Engineer: How does a nanobody grip a site where hydrophobic side chains and loop backbone lie among charged residues? The target is a phosphotransferase system EIIB component type 2/3 domain-containing protein from Lactobacillales.

Target: MKIILVCCGSGVATSPQVANKINDFLADKELDDVVQAEPHPVETAKSRIETNPNIIVYVGIAPADDDLRETIEENNVTEIVGVPWLTGIGENEANAKVLAAVELATQKPTQ

Starting nanobody: EVQLVESGGGLVQPGGSLTLSCAASGFTYEAVFDAWYRQAPGKKRELVAGITIGGGTLYMDSVKGRFTISRDNAKNSVYLQMNSLRAEDTAVYYCARYEYGPETPTEEYHWGQGTLVTVSS

Co-folded model of the target and the binder:
């Protein structure tokens, strides 16, 4: 099972909301048996990415700081800003970024 | 050029109040989401409050009921009213604006330079 790591700051309840929207999209695309979005505190993101190779995407409300971004890049994780899922504006494009990342991470050939 | 300028920070006693202001200029895209973030010494930057283009608001749990985010579209400004301040609210506060359009996360978010809030117990 591949993982989309969804992070907000500690004590902000937007991570489950964003994760639910991503999971609904994945189910609509019949990908819910391959990948799921999981909400977690942003403070745990670096450690989780370093220790879990099934994490393929990081979604944050803001862009990752320099330290976290280095970890994201070193582990070939795709970074996506989660604001489109909060607002509904740009959500189609954000979903397309998720699909592209899933295709890359599963090594699916272009069909 | 794009600019976000924060003001209103300062030294305040516990239980006190401050109003932070963020003046925006130079943006060519409609703002989708305006937010206040803060960074305490030795800690990572964290989302404090946000306001969407439709007027929906969100807050971190520890500030709910004490802080209020608002926007004045005529002045292209975003505000953070901070009441009942605590020592743990001490941080540099940053205004941020998300614009839909750029392709990378760093190009989608714009940051101010920050304003310091010190709550001295």
């Amino acid at each position: 099972m591949k993982i989309i790591l969804v992070c907000c700051g500690s004590g902000v309840a937007t991570s489950p909301q964003v994760a639910n929207k991503i999971n609904d999209f994945l189910a609509d695309k019949e990908l819910d048996d391959v990948v799921q979005a999981e909400p977690h505190p942003v403070e745990t993101a670096k450690s989780r990415i370093e220790t879990n190779p099934n994490i393929i995407v990081y979604v944050g409300i803001a862009p990752a700081d320099d330290d976290l971004r280095e970890t994201i890049e070193e582990n070939n994780v795709t970074e996506i800003v989660g604001v489109p899922w909060l607002t509904g504006i740009g959500e189609n494009e954000a979903n397309a970024k998720v699909l592209a990342a899933v295709e890359l991470a599963t090594q699916k050939p272009t069909q | 050029e794009v600019q976000l300028v924060e003001s209103g920070g300062g030294l305040v006693q516990p239980g006190g109040s401050l109003t932070l202001s963020c003046a925006a200029s130079g943006f060519t895209y409609e703002a989708v989401f305006d937010a206040w973030y803060r960074q305490a010494p030795g800690k990572k930057r964290e989302l404090v409050a946000g306001i969407t283009i439709g007027g929906g608001t969100l807050y971190m749990d520890s500030v709910k009921g004490r802080f209020t985010i608002s926007r004045d579209n005529a002045k292209n400004s975003v505000y953070l009213q901070m009441n009942s301040l605590r020592a743990e609210d001490t941080a540099v506060y940053y205004c941020a604006r998300y614009e839909y359009g750029p392709e990378t996360p760093t190009e989608e978010y714009h940051w101010g330079q920050g304003t310091l809030v010190t709550v001295s117990s």

Analyst: Every structure and outcome here is computed, and none is measured. Numbering is sequential, not an antibody scheme. Initially, the binder's CDR1 meets target Val83, Thr87 and Ile89, its CDR3 spans target residues from Ile61 to Lys97, and its framework reaches target Ala62 and Asp65.

Engineer: What does G56K in CDR2 do?

Analyst: The candidate is about level by the score, so the start remains the incumbent, our best so far. Glycine has no stable contact, whereas lysine hydrogen-bonds to target Gln17. That bond and new contacts elsewhere bring no clear advantage.

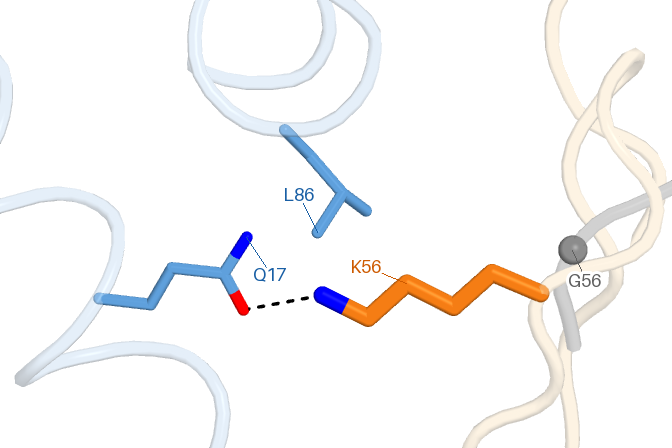
G56K beside target Gln17 and Leu86, with the old side chain gray, the new one orange and target residues blue. Only one of the repeated predictions is pictured each time, with dashes for its possible hydrogen bonds; the description keeps to bonds found in a majority of the models.

Engineer: And L58I, also in CDR2?

Analyst: It is inferior by the score. Leucine grazes target Val12, Thr14 and Leu86, while isoleucine grazes only Thr14, perhaps weakening already loose packing.

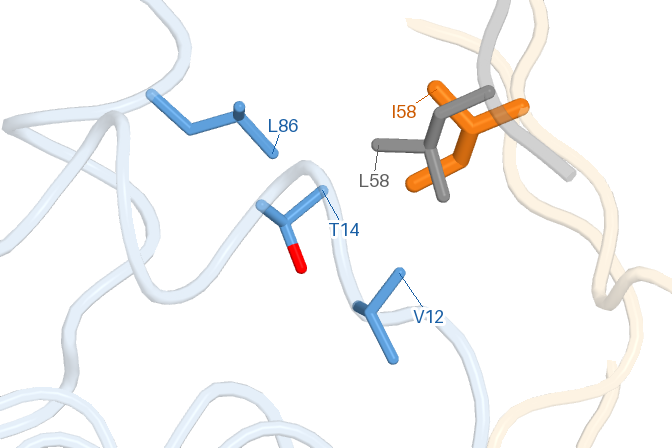
L58I with target Val12, Thr14 and Leu86.

Engineer: Suppose L58I comes with Y100F, G101A and Y109F in CDR3?

Analyst: That candidate is superior by the score and becomes the incumbent. Binder Ile58 now rests against target Leu86. Phe100 gives up the hydrogen bond to target Glu93, stays against Gly90 and Glu93, and adds Ile89. Binder Phe109 keeps target Ala62 and Pro63 but loses Val81 and the bond to Ile61's backbone, which now bonds to framework Tyr37. Position 101 has no stable contact either way. Dropping the hydroxyls may suit these largely nonpolar patches, but no single mutation can take the credit.

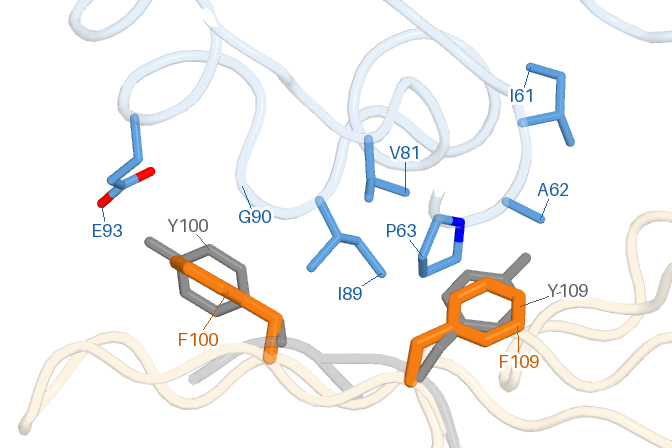
Y109F and Y100F with target Ile61, Ala62, Pro63, Ile89 and Glu93.

Engineer: What about Y98W in CDR3?

Analyst: By the score, it is inferior. Tryptophan keeps target Val83 and Pro84 but loses Val81. Binder Phe109 gains packing, while binder Ile58 leaves target Leu86 and binder Glu107 loses its salt bridge to target Lys97. The larger ring may disturb the wider fit.

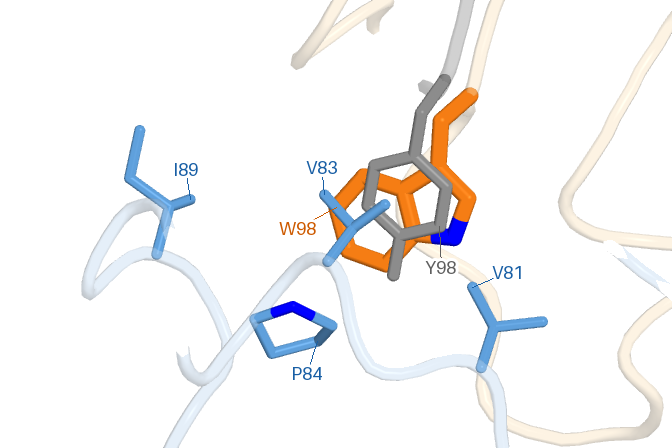
Y98W with target Val81, Val83, Pro84 and Ile89.

Engineer: How does G56K fare on this incumbent?

Analyst: Here it is superior by the score and is carried forward. Where glycine has no lasting partner, lysine bonds to the backbone of target Leu86, presumably donating to the carbonyl. Binder Thr52 gains target Ile89, though binder Lys44 loses target Glu43. In the starting background this lysine finds target Gln17, so its value appears to depend on its surroundings.

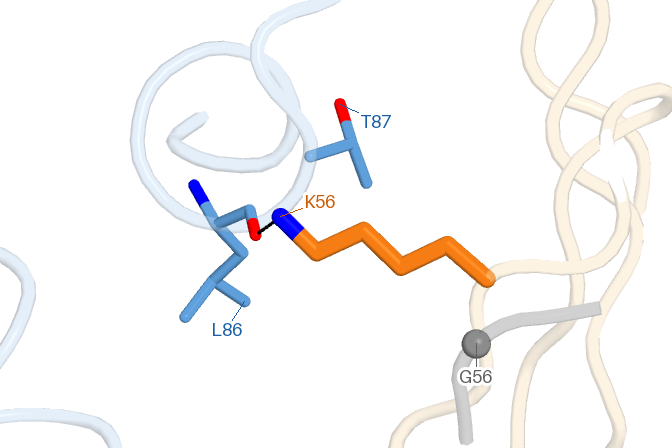
G56K with target Leu86 and Thr87.

Engineer: What about F33Y in CDR1 with Y98H, F100M and P105R?

Analyst: The candidate is far inferior by the score. No reliable pose emerges, so its contacts are unknown. The original residues cover target Val83, Pro84, Thr87, Ile89, Gly90 and Glu93. Added polarity may suit that mostly uncharged surface poorly.

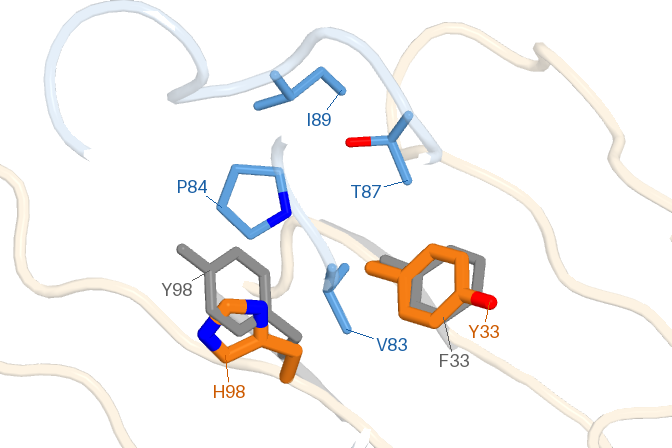
F33Y and Y98H with target Val83, Pro84, Thr87 and Ile89.

Engineer: And A31L, F33M, Y98F and F109I?

Analyst: Far inferior by the score, with a placement too uncertain to interpret. In the incumbent, Ala31 meets target Ile89, Phe33 and Tyr98 share target Val83, and Phe109 covers target Ala62 and Pro63. All the replacements are hydrophobic, suggesting that hydrophobicity alone is insufficient.

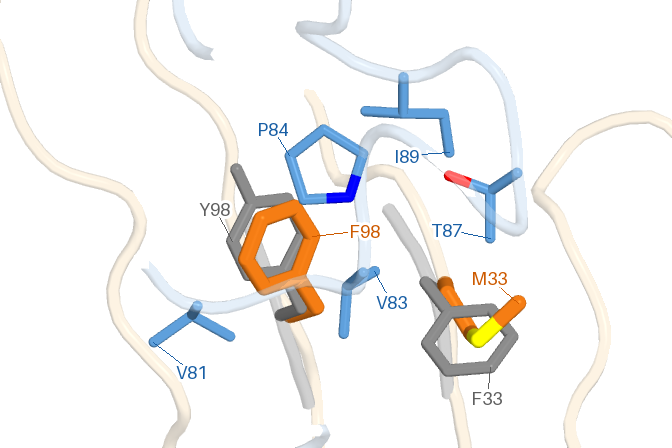
F33M and Y98F laid onto the earlier pose, with target Val83, Pro84, Thr87 and Ile89.

Engineer: What does Y98W do with binder Lys56 present?

Analyst: It is again inferior by the score. Both rings contact target Val83, Pro84 and Ile89, while binder Lys44 loses target Val42. The local contacts do not explain the decline.

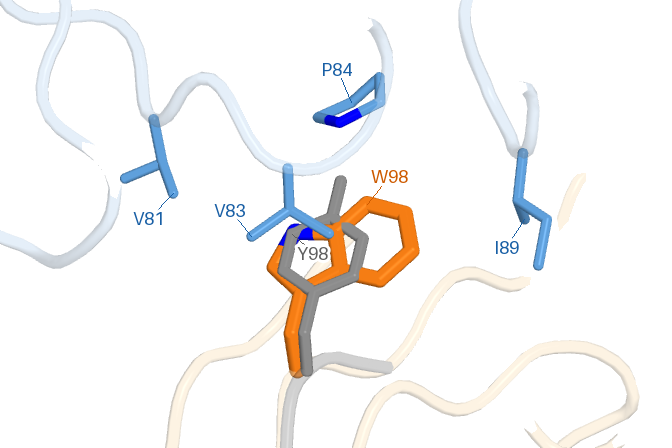
Y98W with target Val81, Val83, Pro84 and Ile89.

Engineer: How about V32F, I58V, Y98I and F100N?

Analyst: This set is inferior by the score, by a wide margin. The pose shifts. Binder Phe32 sits closer against target Ile89, but binder Val58 only brushes target Leu86 and Thr87, and positions 98 and 100 lose their stable contacts. Smaller side chains probably cannot cover what the two rings cover.

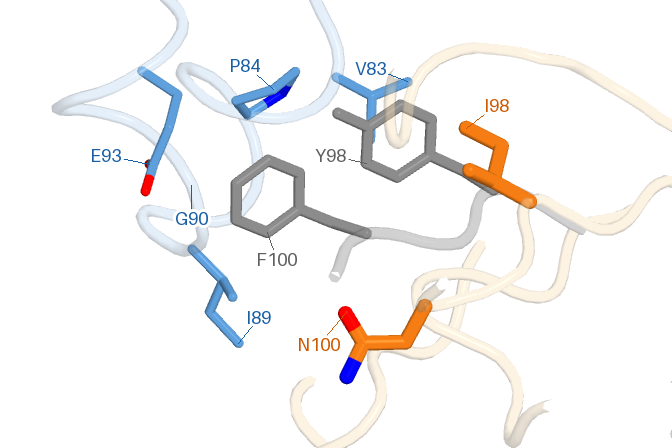
F100N and Y98I with target Val83, Pro84, Ile89, Gly90 and Glu93.

Engineer: What does E103D in CDR3 change?

Analyst: The shorter acid is inferior by the score. Neither version steadily touches the target, yet binder Ala31 and Thr52 lose target Ile89 as binder Val32 gains it, and binder Pro105 loses target Glu93. The effect may travel through loop shape.

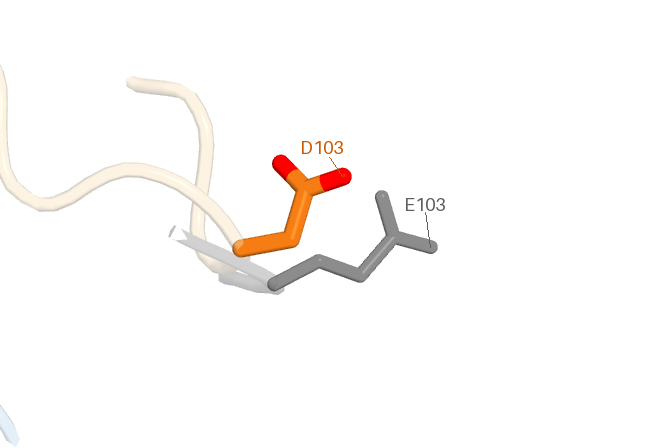
E103D, with no target residue close enough to draw.

Engineer: And I53R in CDR2?

Analyst: By the score, that candidate is inferior. Unlike isoleucine, arginine reaches target Ile89, and binder Val32 gains packing too. However, binder Ala31 and Thr52 lose that same Ile89, and binder Lys56 loses its backbone bond, apparently a poor exchange.

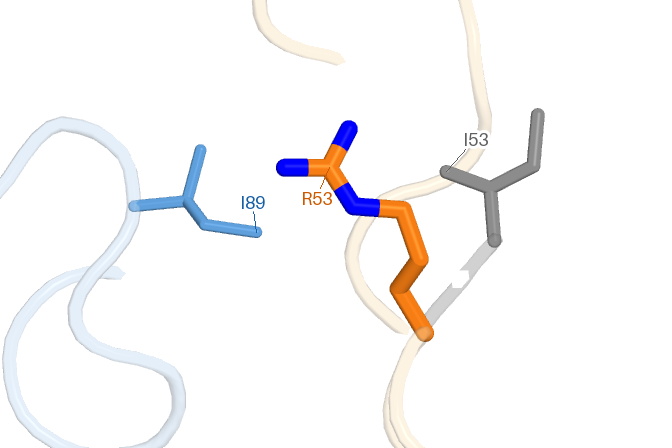
I53R with target Ile89.

Engineer: What happens with V32Y in CDR1?

Analyst: It is far inferior by the score. Valine skims target Ile89, while tyrosine finds no stable partner. Binder Ala31, Thr52 and Pro105 lose contacts, although CDR3 gains some with target Val81 and Val83. Extra bulk may unseat the neighbouring residues.

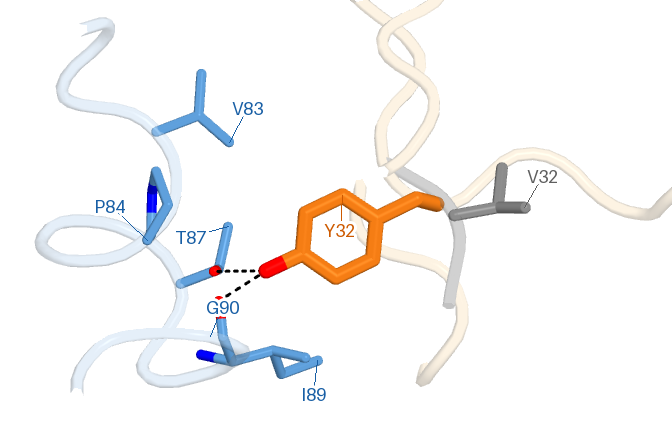
V32Y with target Val83, Pro84, Thr87, Ile89 and Gly90.

Engineer: And T106E in CDR3?

Analyst: That too is far inferior by the score. Neither residue holds a target contact, but the pose moves. Binder Ala31 and Thr52 leave target Ile89, and framework Glu46 loses its bond to target Ser10. The contacts do not reveal why it moves.

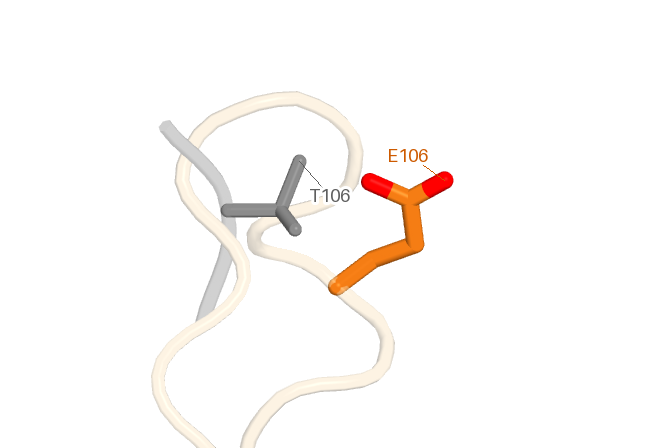
T106E, with the old binder laid onto the new pose and no target residue close enough to draw.

Engineer: How do V32F, I58L, F100V and P105A fare together?

Analyst: The score marks them as far inferior. Binder Phe32 still skims target Ile89, and binder Ala105 retains target Glu93. But position 58 loosens from target Leu86, and position 100 from target Ile89 and Gly90. Thinner packing is a plausible cause, though no mutation is isolated.

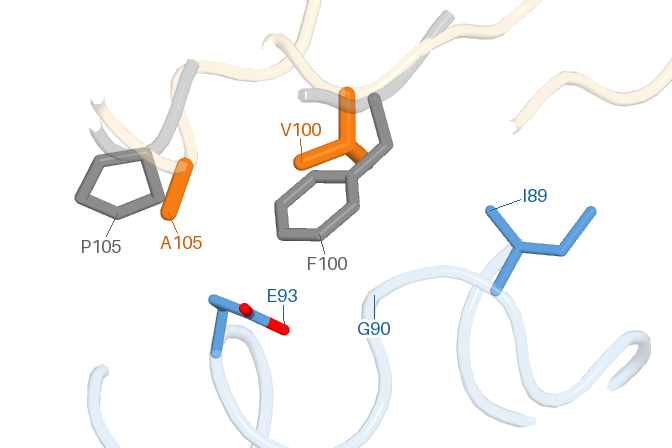
F100V and P105A with target Ile89, Gly90 and Glu93.

Engineer: What about I53R, K56R, F100Y and P105G?

Analyst: The combination is inferior by the score, and it binds in a different predicted pose. Position 56 trades target Leu86 for Pro63, Ala64's backbone and a salt bridge with Glu79, close to the target's like-charged Arg69. Binder Tyr100 moves to target Gly9 and Ser10, binder Gly105 grazes target Ser10 and Ala13, and position 53 stays unengaged. These contacts apparently fail to replace the old ones.

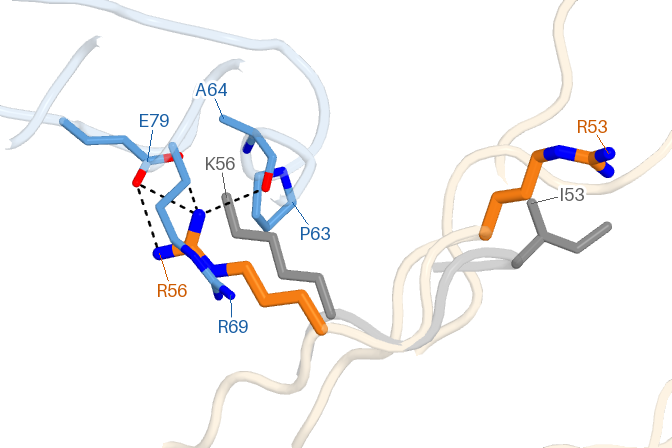
K56R and I53R, with the old binder laid onto the new pose, beside target Pro63, Ala64, Arg69 and Glu79.

Engineer: And A31S, Y98W, P102D and P105G?

Analyst: This candidate is inferior by the score. Binder Ser31 loses target Ile89, and binder Trp98 meets target Val81 instead of Val83, Pro84 and Ile89. Binder Gly105 only brushes target Glu93, while position 102 remains without a partner. Reduced packing may contribute, and Y98W is unfavorable even alone.

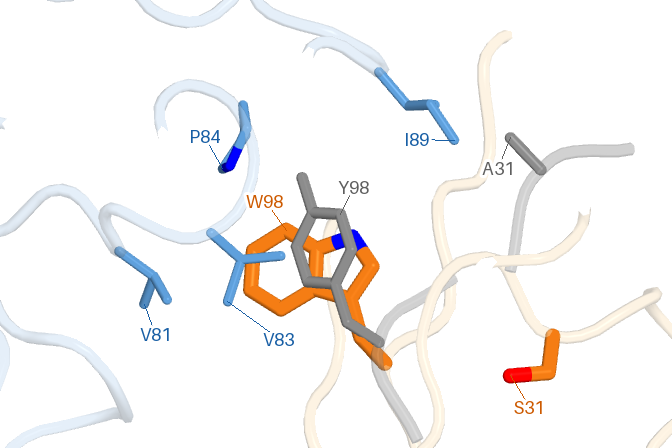
Y98W and A31S with target Val81, Val83, Pro84 and Ile89.

Engineer: Which design is best overall?

Analyst: The incumbent carrying G56K, L58I, Y100F, G101A and Y109F. It is far superior to the start by the score, and its predicted interface is moderately confident.

Final sequence: EVQLVESGGGLVQPGGSLTLSCAASGFTYEAVFDAWYRQAPGKKRELVAGITIGGKTIYMDSVKGRFTISRDNAKNSVYLQMNSLRAEDTAVYYCARYEFAPETPTEEFHWGQGTLVTVSS

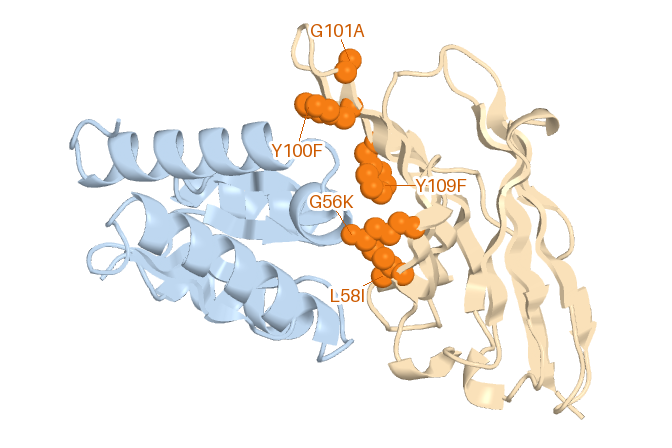
The final complex, with the target pale blue, the binder pale orange and side chains that differ from the start as orange spheres.

Engineer: What does this target want from a binder?

Analyst: The predictions favor closely fitted packing along target Val83 to Gly90. The binder supplies small Ala31, Thr52, branched Ile58, and rings at Phe33, Tyr98 and Phe100, while its Phe109 covers target Ala62 and Pro63. Binder Ile58, Phe100, Ala101 and Phe109 are supported as a group, and in that setting Lys56 helps, bonding to target Leu86's backbone. Around this core, binder Tyr37 and Glu46 provide hydrogen bonds, and binder Lys44 and Glu107 pair with target Asp65 and Lys97, respectively.

The predictions disfavor tryptophan at binder position 98, tyrosine at 32, arginine at 53, and replacing several core rings at once. Even positions without target contacts, such as 103 and 106, are not necessarily free to change.